# Shaping a nanobody against a DUF4314 protein

The surface this nanobody covers is mostly loops, bordered by a few strand residues, and it mixes acidic, basic and hydrophobic side chains. It belongs to a DUF4314 domain-containing protein from Streptomycetaceae.

Target sequence: MEPEFSVGDRIKVVLCTDEHDPIPAGATGTVTHWNPHPLVRQLGIAWDAPHAHRRLMLTLVGDGDRVARL

Starting nanobody: QVQLQESGGGLVQPGSSLRLSCAASGFTFDKYAMHWVRQAPGKGPEWVSSIMQGGYFTNYATSVKGRFSISRDNPSKTLYLQMNSLRPEDSAVYYCARSKSRNEDEPVGDDYYRGQGTQVTVSS

Computed backbone of the complex, before any changes:
């Protein structure tokens, strides 16, 4: 069975729900970590410029963050 | 207001263990990643470990990996750090920290809340 995400996958932000400093829709990055656990669904991302120093992970559970594959 | 209160530090010999605790209040604890950061005299802060909201993802600095274990108890709003095989270079003030964003796997710069810290001293 193929995993939903793999390290090295390219993604684009559709919705980032972080209240403090959201990464805007359209920002891109490379997956560095994926936890598929149904209650977690977290992506670690190496963000492209201008967000390259951000350490924000995305959480794809419920009405949380959303991404598109590139 | 965010409040974090560390405890459990002390003076111990090399090879000893300590368990640090952090009592959190003033925010929805289970919605945030939590971190431990330490600072030795005359040095900048050093990230030690992080734990994500549900406790399913943990991360450690290479200097402590395999010796330290981070955990959390969301009902009691408490963060823990189990420190085993302590070395003199682990001596520092240890701070419980919360990033301002919910899902950071390591605090960025000094953009985080922390408590007053608890002193750990490892000396023969």
């Amino acid at each position: 069975m193929e995993p939903e995400f793999s390290v090295g996958d390219r993604i684009k932000v559709v919705l980032c729900t972080d209240e403090h400093d959201p990464i805007p829709a359209g920002a891109t990055g490379t997956v560095t970590h994926w936890n598929p656990h149904p209650l977690v669904r977290q992506l670690g991302i190496a963000w492209d410029a201008p967000h390259a120093h951000r350490r924000l992970m995305l959480t794809l559970v419920g009405d949380g963050d959303r991404v598109a594959r590139l | 207001q965010v409040q974090l209160q560390e405890s459990g530090g002390g003076l111990v010999q090399p090879g000893s263990s300590l368990r640090l605790s952090c009592a959190a209040s003033g925010f929805t604890f289970d919605k945030y990643a939590m971190h431990w950061v330490r600072q030795a005299p005359g040095k900048g802060p050093e990230w030690v470990s992080s734990i994500m909201q549900g406790g399913y993802f943990t991360n450690y600095a290479t200097s402590v990996k395999g010796r330290f274990s981070i955990s959390r108890d969301n009902p009691s709003k408490t963060l823990y750090l189990q420190m085993n095989s302590l070395r003199p270079e682990d001596s520092a003030v240890y701070y419980c920290a919360r990033s301002k964003s919910r899902n950071e796997d390591e605090p960025v710069g000094d953009d985080y809340y922390r408590g007053q810290g608890t002193q750990v001293t490892v000396s023969s």

Every structure and outcome here is predicted, and none is measured. Residues are numbered sequentially along each chain, without an antibody numbering scheme.

Each design changes the nanobody's binding loops, the CDRs, and is compared with the baseline, the best design so far. The first baseline is the starting nanobody, which has no reliable placement on the target.

## 1. Ser101Arg/Asp105Pro/Val108Lys

These CDR3 changes add two positive charges and replace an acid with proline. The old residues have no dependable contacts to examine. Predicted affinity decreases. The placement remains uncertain, so the effects of charge and backbone stiffness cannot be told apart.

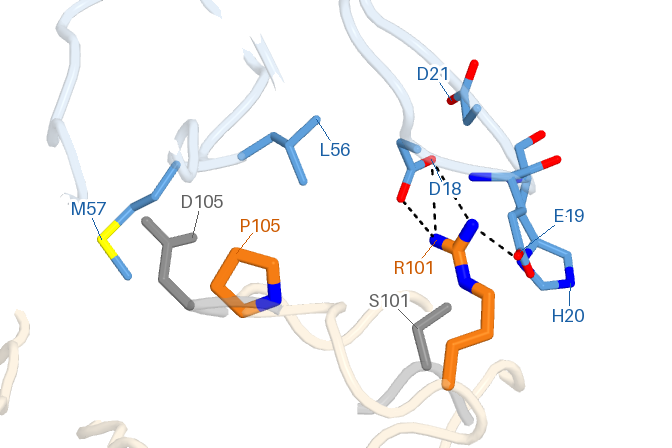
Ser101Arg and Asp105Pro near target Asp18, His20 and Met57, with the old binder laid onto the new pose; old side chains are gray, new ones orange and target residues blue. These views use one predicted model apiece and draw its polar contacts as dashes; only those that persist from model to model count as bonds in the text.

## 2. Asn103Glu

A neutral CDR3 amide, with no established partner in the starting nanobody, becomes a longer acid. The design ranks lower. Neither version docks convincingly, and contacts offer no explanation.

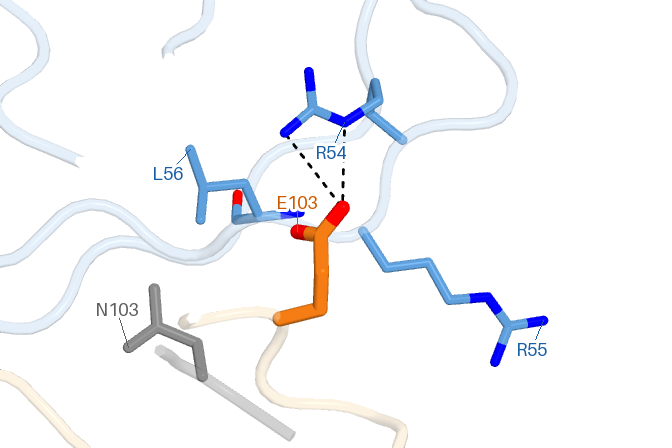
Asn103Glu beside target Arg54, Arg55 and Leu56, with the old binder laid onto the new pose.

## 3. Arg102Asp/Asp105Gly

One change reverses a CDR3 charge and the other removes a side chain, both at positions whose contacts are unknown. The pair is disfavored by the calculation. There is still no trustworthy complex to interpret, and the starting nanobody remains the baseline.

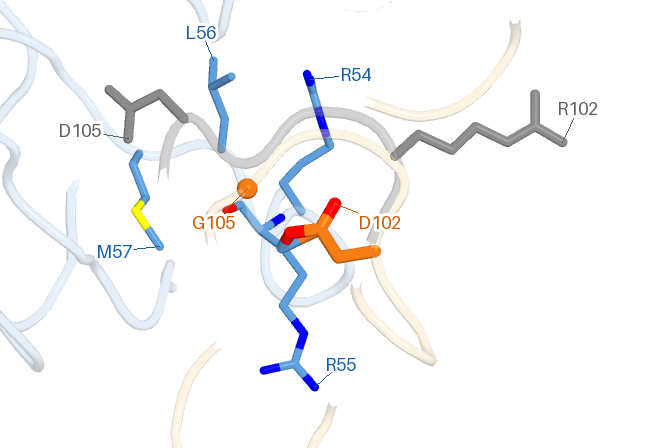
Arg102Asp and Asp105Gly near target Arg54 through Met57, with the old binder laid onto the new pose.

## 4. Tyr56Phe

In CDR2, Tyr56, which has no assigned contacts, loses its hydroxyl and keeps its ring. This is predicted to improve binding, and the design becomes the baseline.

A credible pose now appears, with Phe56 resting against target Val40 and Gln42. A hydroxyl is costly to bury without a hydrogen-bond partner, so the plain ring may suit this patch better.

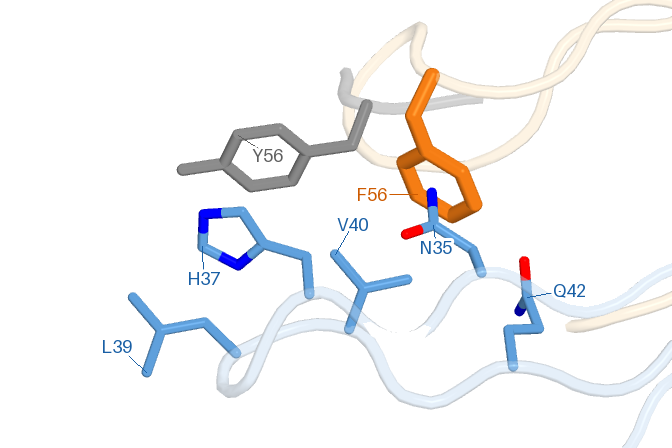
Tyr56Phe among target Asn35, His37, Leu39, Val40 and Gln42.

## 5. Phe57Ser/Asn103Thr

Binder Phe57 lies against target His33 and Met57. Binder Asn103 also touches that methionine, shares a backbone-to-backbone hydrogen bond with it, and hydrogen-bonds to target Thr59. With serine and threonine in their places, the design ranks far lower.

The pose becomes unreliable. Losing the ring's packing could be responsible, as could swapping an amide for a branched side chain.

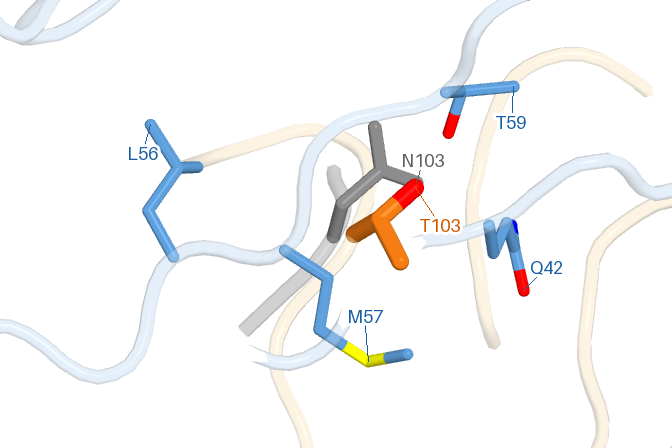
Asn103Thr with target Gln42, Leu56, Met57 and Thr59.

## 6. Gln53Arg/Asp105Thr/Asp111Asn

In the baseline, Gln53 only grazes target Gln42, and Asp111 hydrogen-bonds to target His20. Binder Asp105 touches target Met57 and holds target Arg55 through a salt bridge and a bond between backbones. The triple change comes out ahead in the prediction and is carried forward.

Arg53 forms a salt bridge with target Asp63. Thr105 keeps the packing and backbone pairing, trading the salt bridge for another hydrogen bond to the target Arg55 backbone. Asn111 just brushes target His20.

Elsewhere, binder Arg102 gains hydrogen bonds to target Thr17 and Asp18, while binder Glu104, Glu106 and Val108 lose contacts with target Arg55 or Leu56. The new polar links plausibly outweigh the losses, though no single change can take the credit.

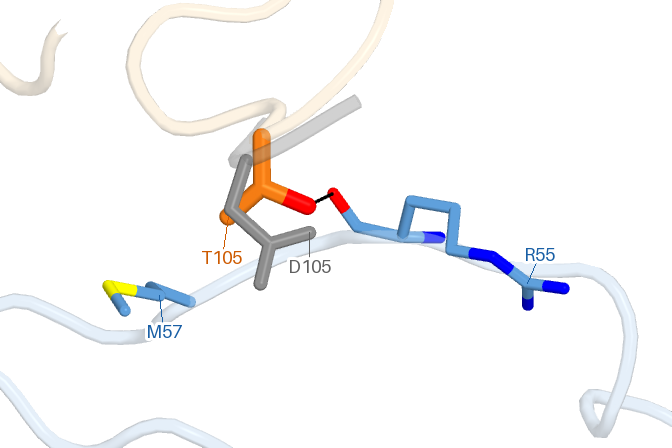
Asp105Thr next to target Arg55 and Met57.

## 7. Arg53Trp

A large neutral ring replaces the arginine that pairs with target Asp63. Predicted affinity decreases.

Trp53 leans on target Gln42 and Thr59 but cannot form the salt bridge. Binder Arg102 also loses its bonds to target Thr17 and Asp63. Extra packing seems a poor exchange for these polar contacts.

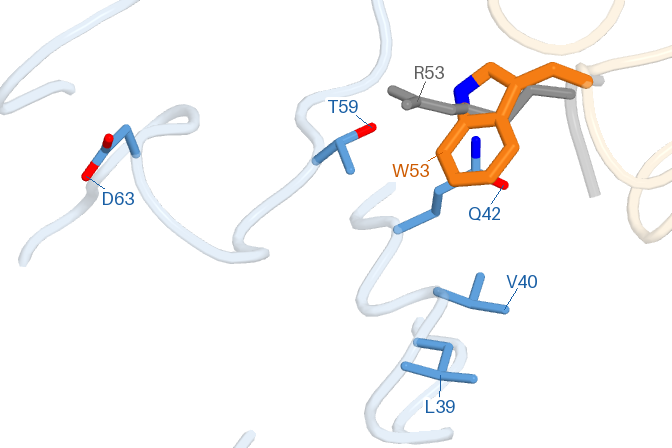
Arg53Trp among target Val40, Gln42, Thr59 and Asp63.

## 8. Phe56Ser/Glu106Asp

Both side chains shrink: Phe56, which sits against target Val40, and Glu106, which hardly reaches target Arg55. The calculation strongly disfavors the result.

No dependable pose survives. Removing hydrophobic bulk from CDR2 is a plausible cause, but the shorter acid may contribute.

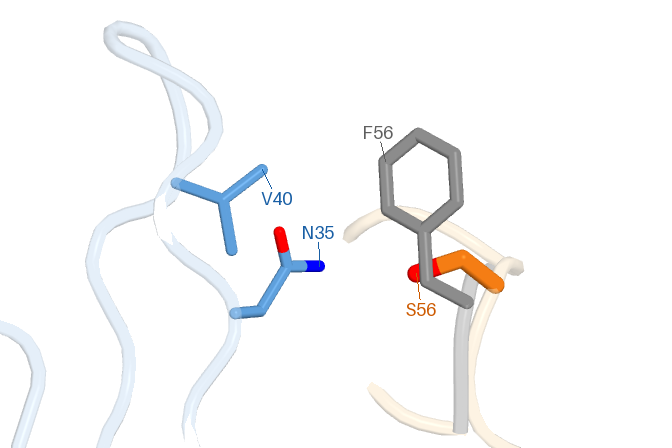
Phe56Ser near target Asn35 and Val40.

## 9. Phe57Gln/Asn103Ser/Asn111Leu

Binder Phe57 covers target His33 and Met57, while Asn111 skims target His20. Binder Asn103 now hydrogen-bonds to target Gln42, Thr59 and Asp63, besides pairing with target Met57. This design comes out far behind in the prediction.

Its placement is uncertain. As in design 5, positions 57 and 103 change together, which suggests that at least one of them helps anchor the complex.

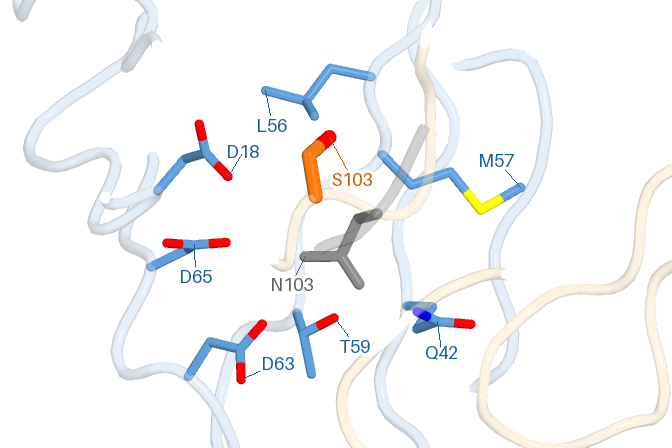
Asn103Ser near target Gln42, Met57, Thr59 and Asp63, with the variant laid onto the earlier pose.

## 10. Asn103Arg

Here Asn103 changes alone, putting a long cation at the center of its hydrogen bonds to target Gln42, Met57, Thr59 and Asp63. Predicted affinity decreases sharply.

The nanobody no longer has a clear position. Although target acids lie close by, arginine is probably too large for a site where a compact amide can both donate and accept hydrogen bonds.

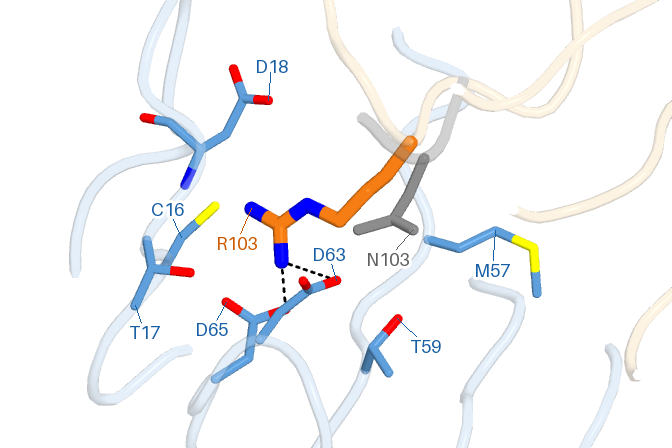
Asn103Arg with target Asp18, Met57, Thr59, Asp63 and Asp65.

## 11. Met52Tyr/Arg53His/Ser101Tyr

Rings replace three binder residues: Met52, which touches target Met57; Arg53, which bridges to target Asp63; and Ser101, which hydrogen-bonds to target Asp18. The combination is predicted to impair binding severely.

Crowding and a lost charge pair are both possible causes, but without a reliable pose neither can be confirmed.

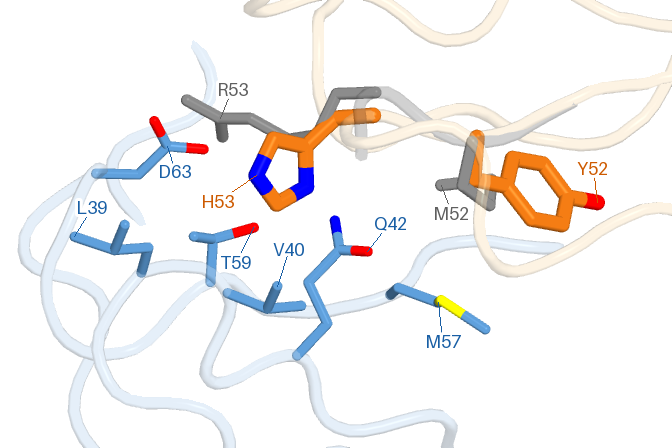
Arg53His and Met52Tyr near target Val40, Met57 and Asp63, with the variant laid onto the earlier pose.

## 12. Phe56Pro/Ser101Asp/Thr105Tyr

In the baseline, Phe56 meets target Val40, Ser101 bonds to target Asp18, and Thr105 engages target Met57 and the Arg55 backbone. The design ranks much lower.

It cannot be placed with confidence. Asp101 might repel target Asp18, proline might distort CDR2, or tyrosine might not fit where threonine does.

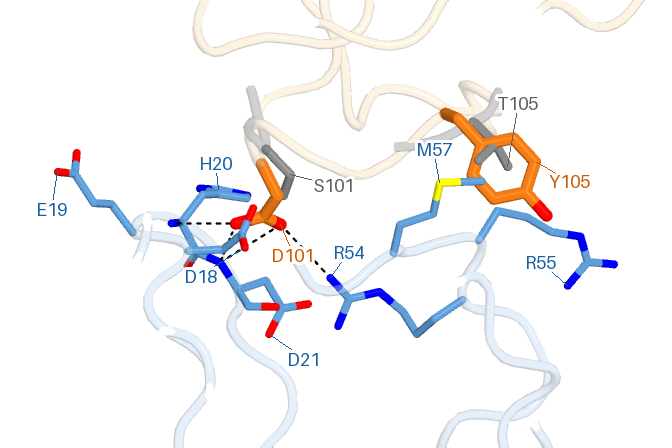
Ser101Asp and Thr105Tyr with target Asp18, His20, Arg55 and Met57.

## 13. Phe56Ile

The ring against target Val40 becomes a branched aliphatic side chain. Predicted affinity is essentially unchanged, and the baseline keeps Phe56.

Ile56 makes only glancing contact with target Asn35, while binder Arg53 gains packing against target Thr59. Position 56 apparently tolerates another sizable nonpolar residue, even without its contact with target Val40.

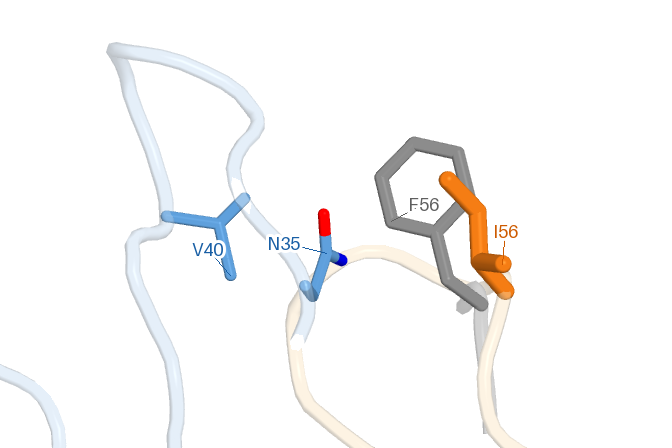
Phe56Ile beside target Asn35 and Val40.

## 14. Tyr32Pro/Phe57Trp

Tyr32 in CDR1 has no consistent contact with the target, whereas Phe57 in CDR2 rests on target His33 and Met57. Predicted affinity increases, and both changes join the baseline.

Trp57 has the same partners, and Pro32 still lacks a steady one. Binder Phe56 gains a backbone hydrogen bond to target Asn35 and packing with target His37, and binder Arg53 now touches target Val40. Binder Asn103 gives up its bond to target Gln42. The larger ring may seat CDR2 more snugly, though proline could also act indirectly through loop shape.

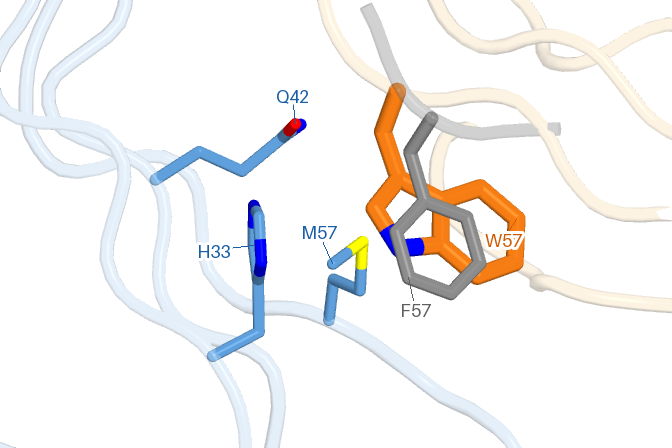
Phe57Trp with target His33, Gln42 and Met57.

## 15. Arg53Lys/Arg102Lys

Both arginines form salt bridges with target Asp63. Arg53 also touches target Val40, and Arg102 hydrogen-bonds to target Thr17 and Asp18. The lysine pair is heavily disfavored by the calculation.

Lys53 loses its bridge and merely grazes target Leu39 and Val61. Lys102 keeps its bridge and its backbone bond to target Asp18, but releases target Thr17. Binder Phe56 loses its hold on target Asn35 and Leu39, while Glu104 gains contact with target Leu56. Charge alone appears insufficient, perhaps because arginine's broad tip reaches more partners.

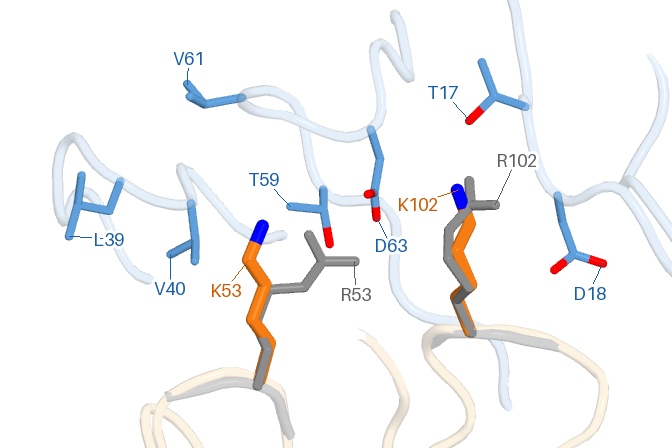
Arg102Lys and Arg53Lys among target Thr17, Asp18, Leu39, Val61 and Asp63.

## 16. Arg53Ile

A hydrophobic side chain replaces the arginine that contacts target Val40 and Asp63. The design comes out behind in the prediction.

Ile53 preserves only the packing with target Val40. Binder Phe56 now touches target Asn35 without hydrogen-bonding to it and leaves target Leu39, and binder Arg102 loses target Thr17. New contacts from binder Glu104 to target Arg54 and Leu56 do not appear to compensate. As with tryptophan and lysine, the missing salt bridge is a likely cost.

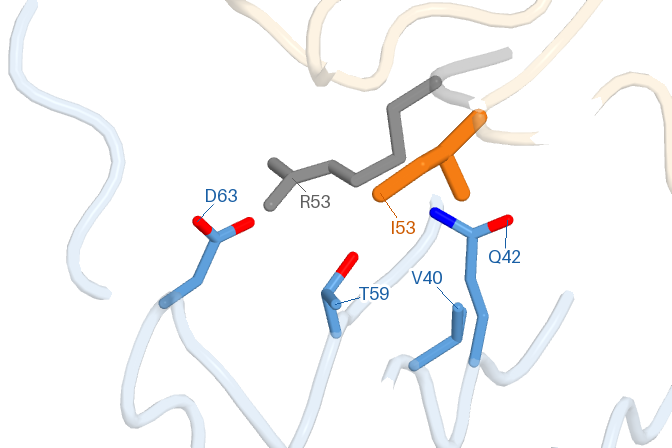
Arg53Ile near target Val40, Gln42, Thr59 and Asp63.

## 17. Glu106Asp

In this baseline, Glu106 both lies against target Arg55 and forms a salt bridge with it. Shortening the acid by one carbon is predicted to impair binding, so glutamate stays.

Asp106 retains the packing but not the bridge, probably for lack of reach, and binder Val108 also parts from target Arg55. Binder Ser101 and Glu104 gain bonds to target Arg54, and Glu104 touches target Leu56, apparently without making up the difference.

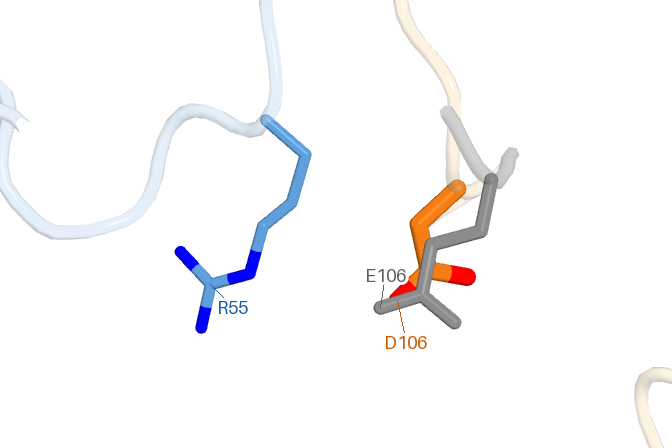
Glu106Asp beside target Arg55.

## The resulting nanobody

Design 14 is the best overall, carrying Tyr32Pro/Gln53Arg/Tyr56Phe/Phe57Trp/Asp105Thr/Asp111Asn. It ranks far higher than the start, and its interface is predicted with moderate confidence.

Final sequence: QVQLQESGGGLVQPGSSLRLSCAASGFTFDKPAMHWVRQAPGKGPEWVSSIMRGGFWTNYATSVKGRFSISRDNPSKTLYLQMNSLRPEDSAVYYCARSKSRNETEPVGDNYYRGQGTQVTVSS

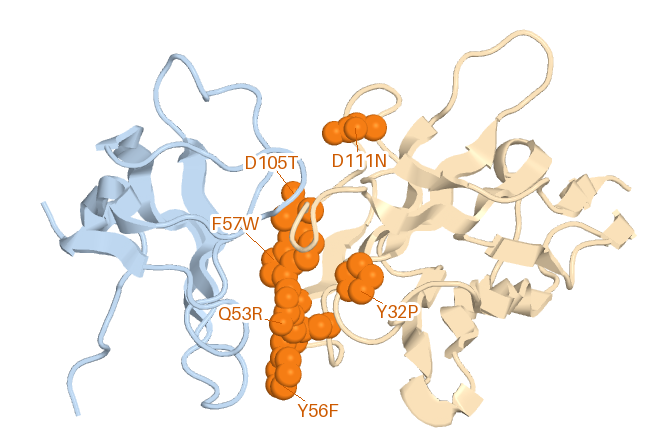
The whole final complex, with the target pale blue, the binder pale orange and side chains that differ from the start as orange spheres.

## What this target wants from a binder

In CDR2, the predictions favor hydrophobic bulk alongside one well-placed charge. Binder Met52 and Trp57 cover target Met57, with the ring also meeting target His33. Binder Phe56 lies against target His37, Leu39 and Val40, although isoleucine does about as well in an earlier baseline. At position 53, arginine is the only residue tried that bridges to target Asp63.

In CDR3, they favor precise polar contacts. Binder Ser101 and Arg102 bond to the target's Thr17–Asp18 loop. The compact Asn103 and Thr105 pair with the backbones of target Met57 and Arg55, and Asn103 also bonds to target Thr59 and Asp63. Glutamate at binder position 106 has the length to bridge to target Arg55.

The single changes argue against tyrosine at binder position 56, hydrophobic residues at 53, long charged residues at 103 and a shorter acid at 106. The combined changes add less certain warnings against replacing the CDR2 rings with small polar residues, or the arginines at 53 and 102 with lysines. On this surface, the predictions reward a side chain's reach and shape as well as its charge.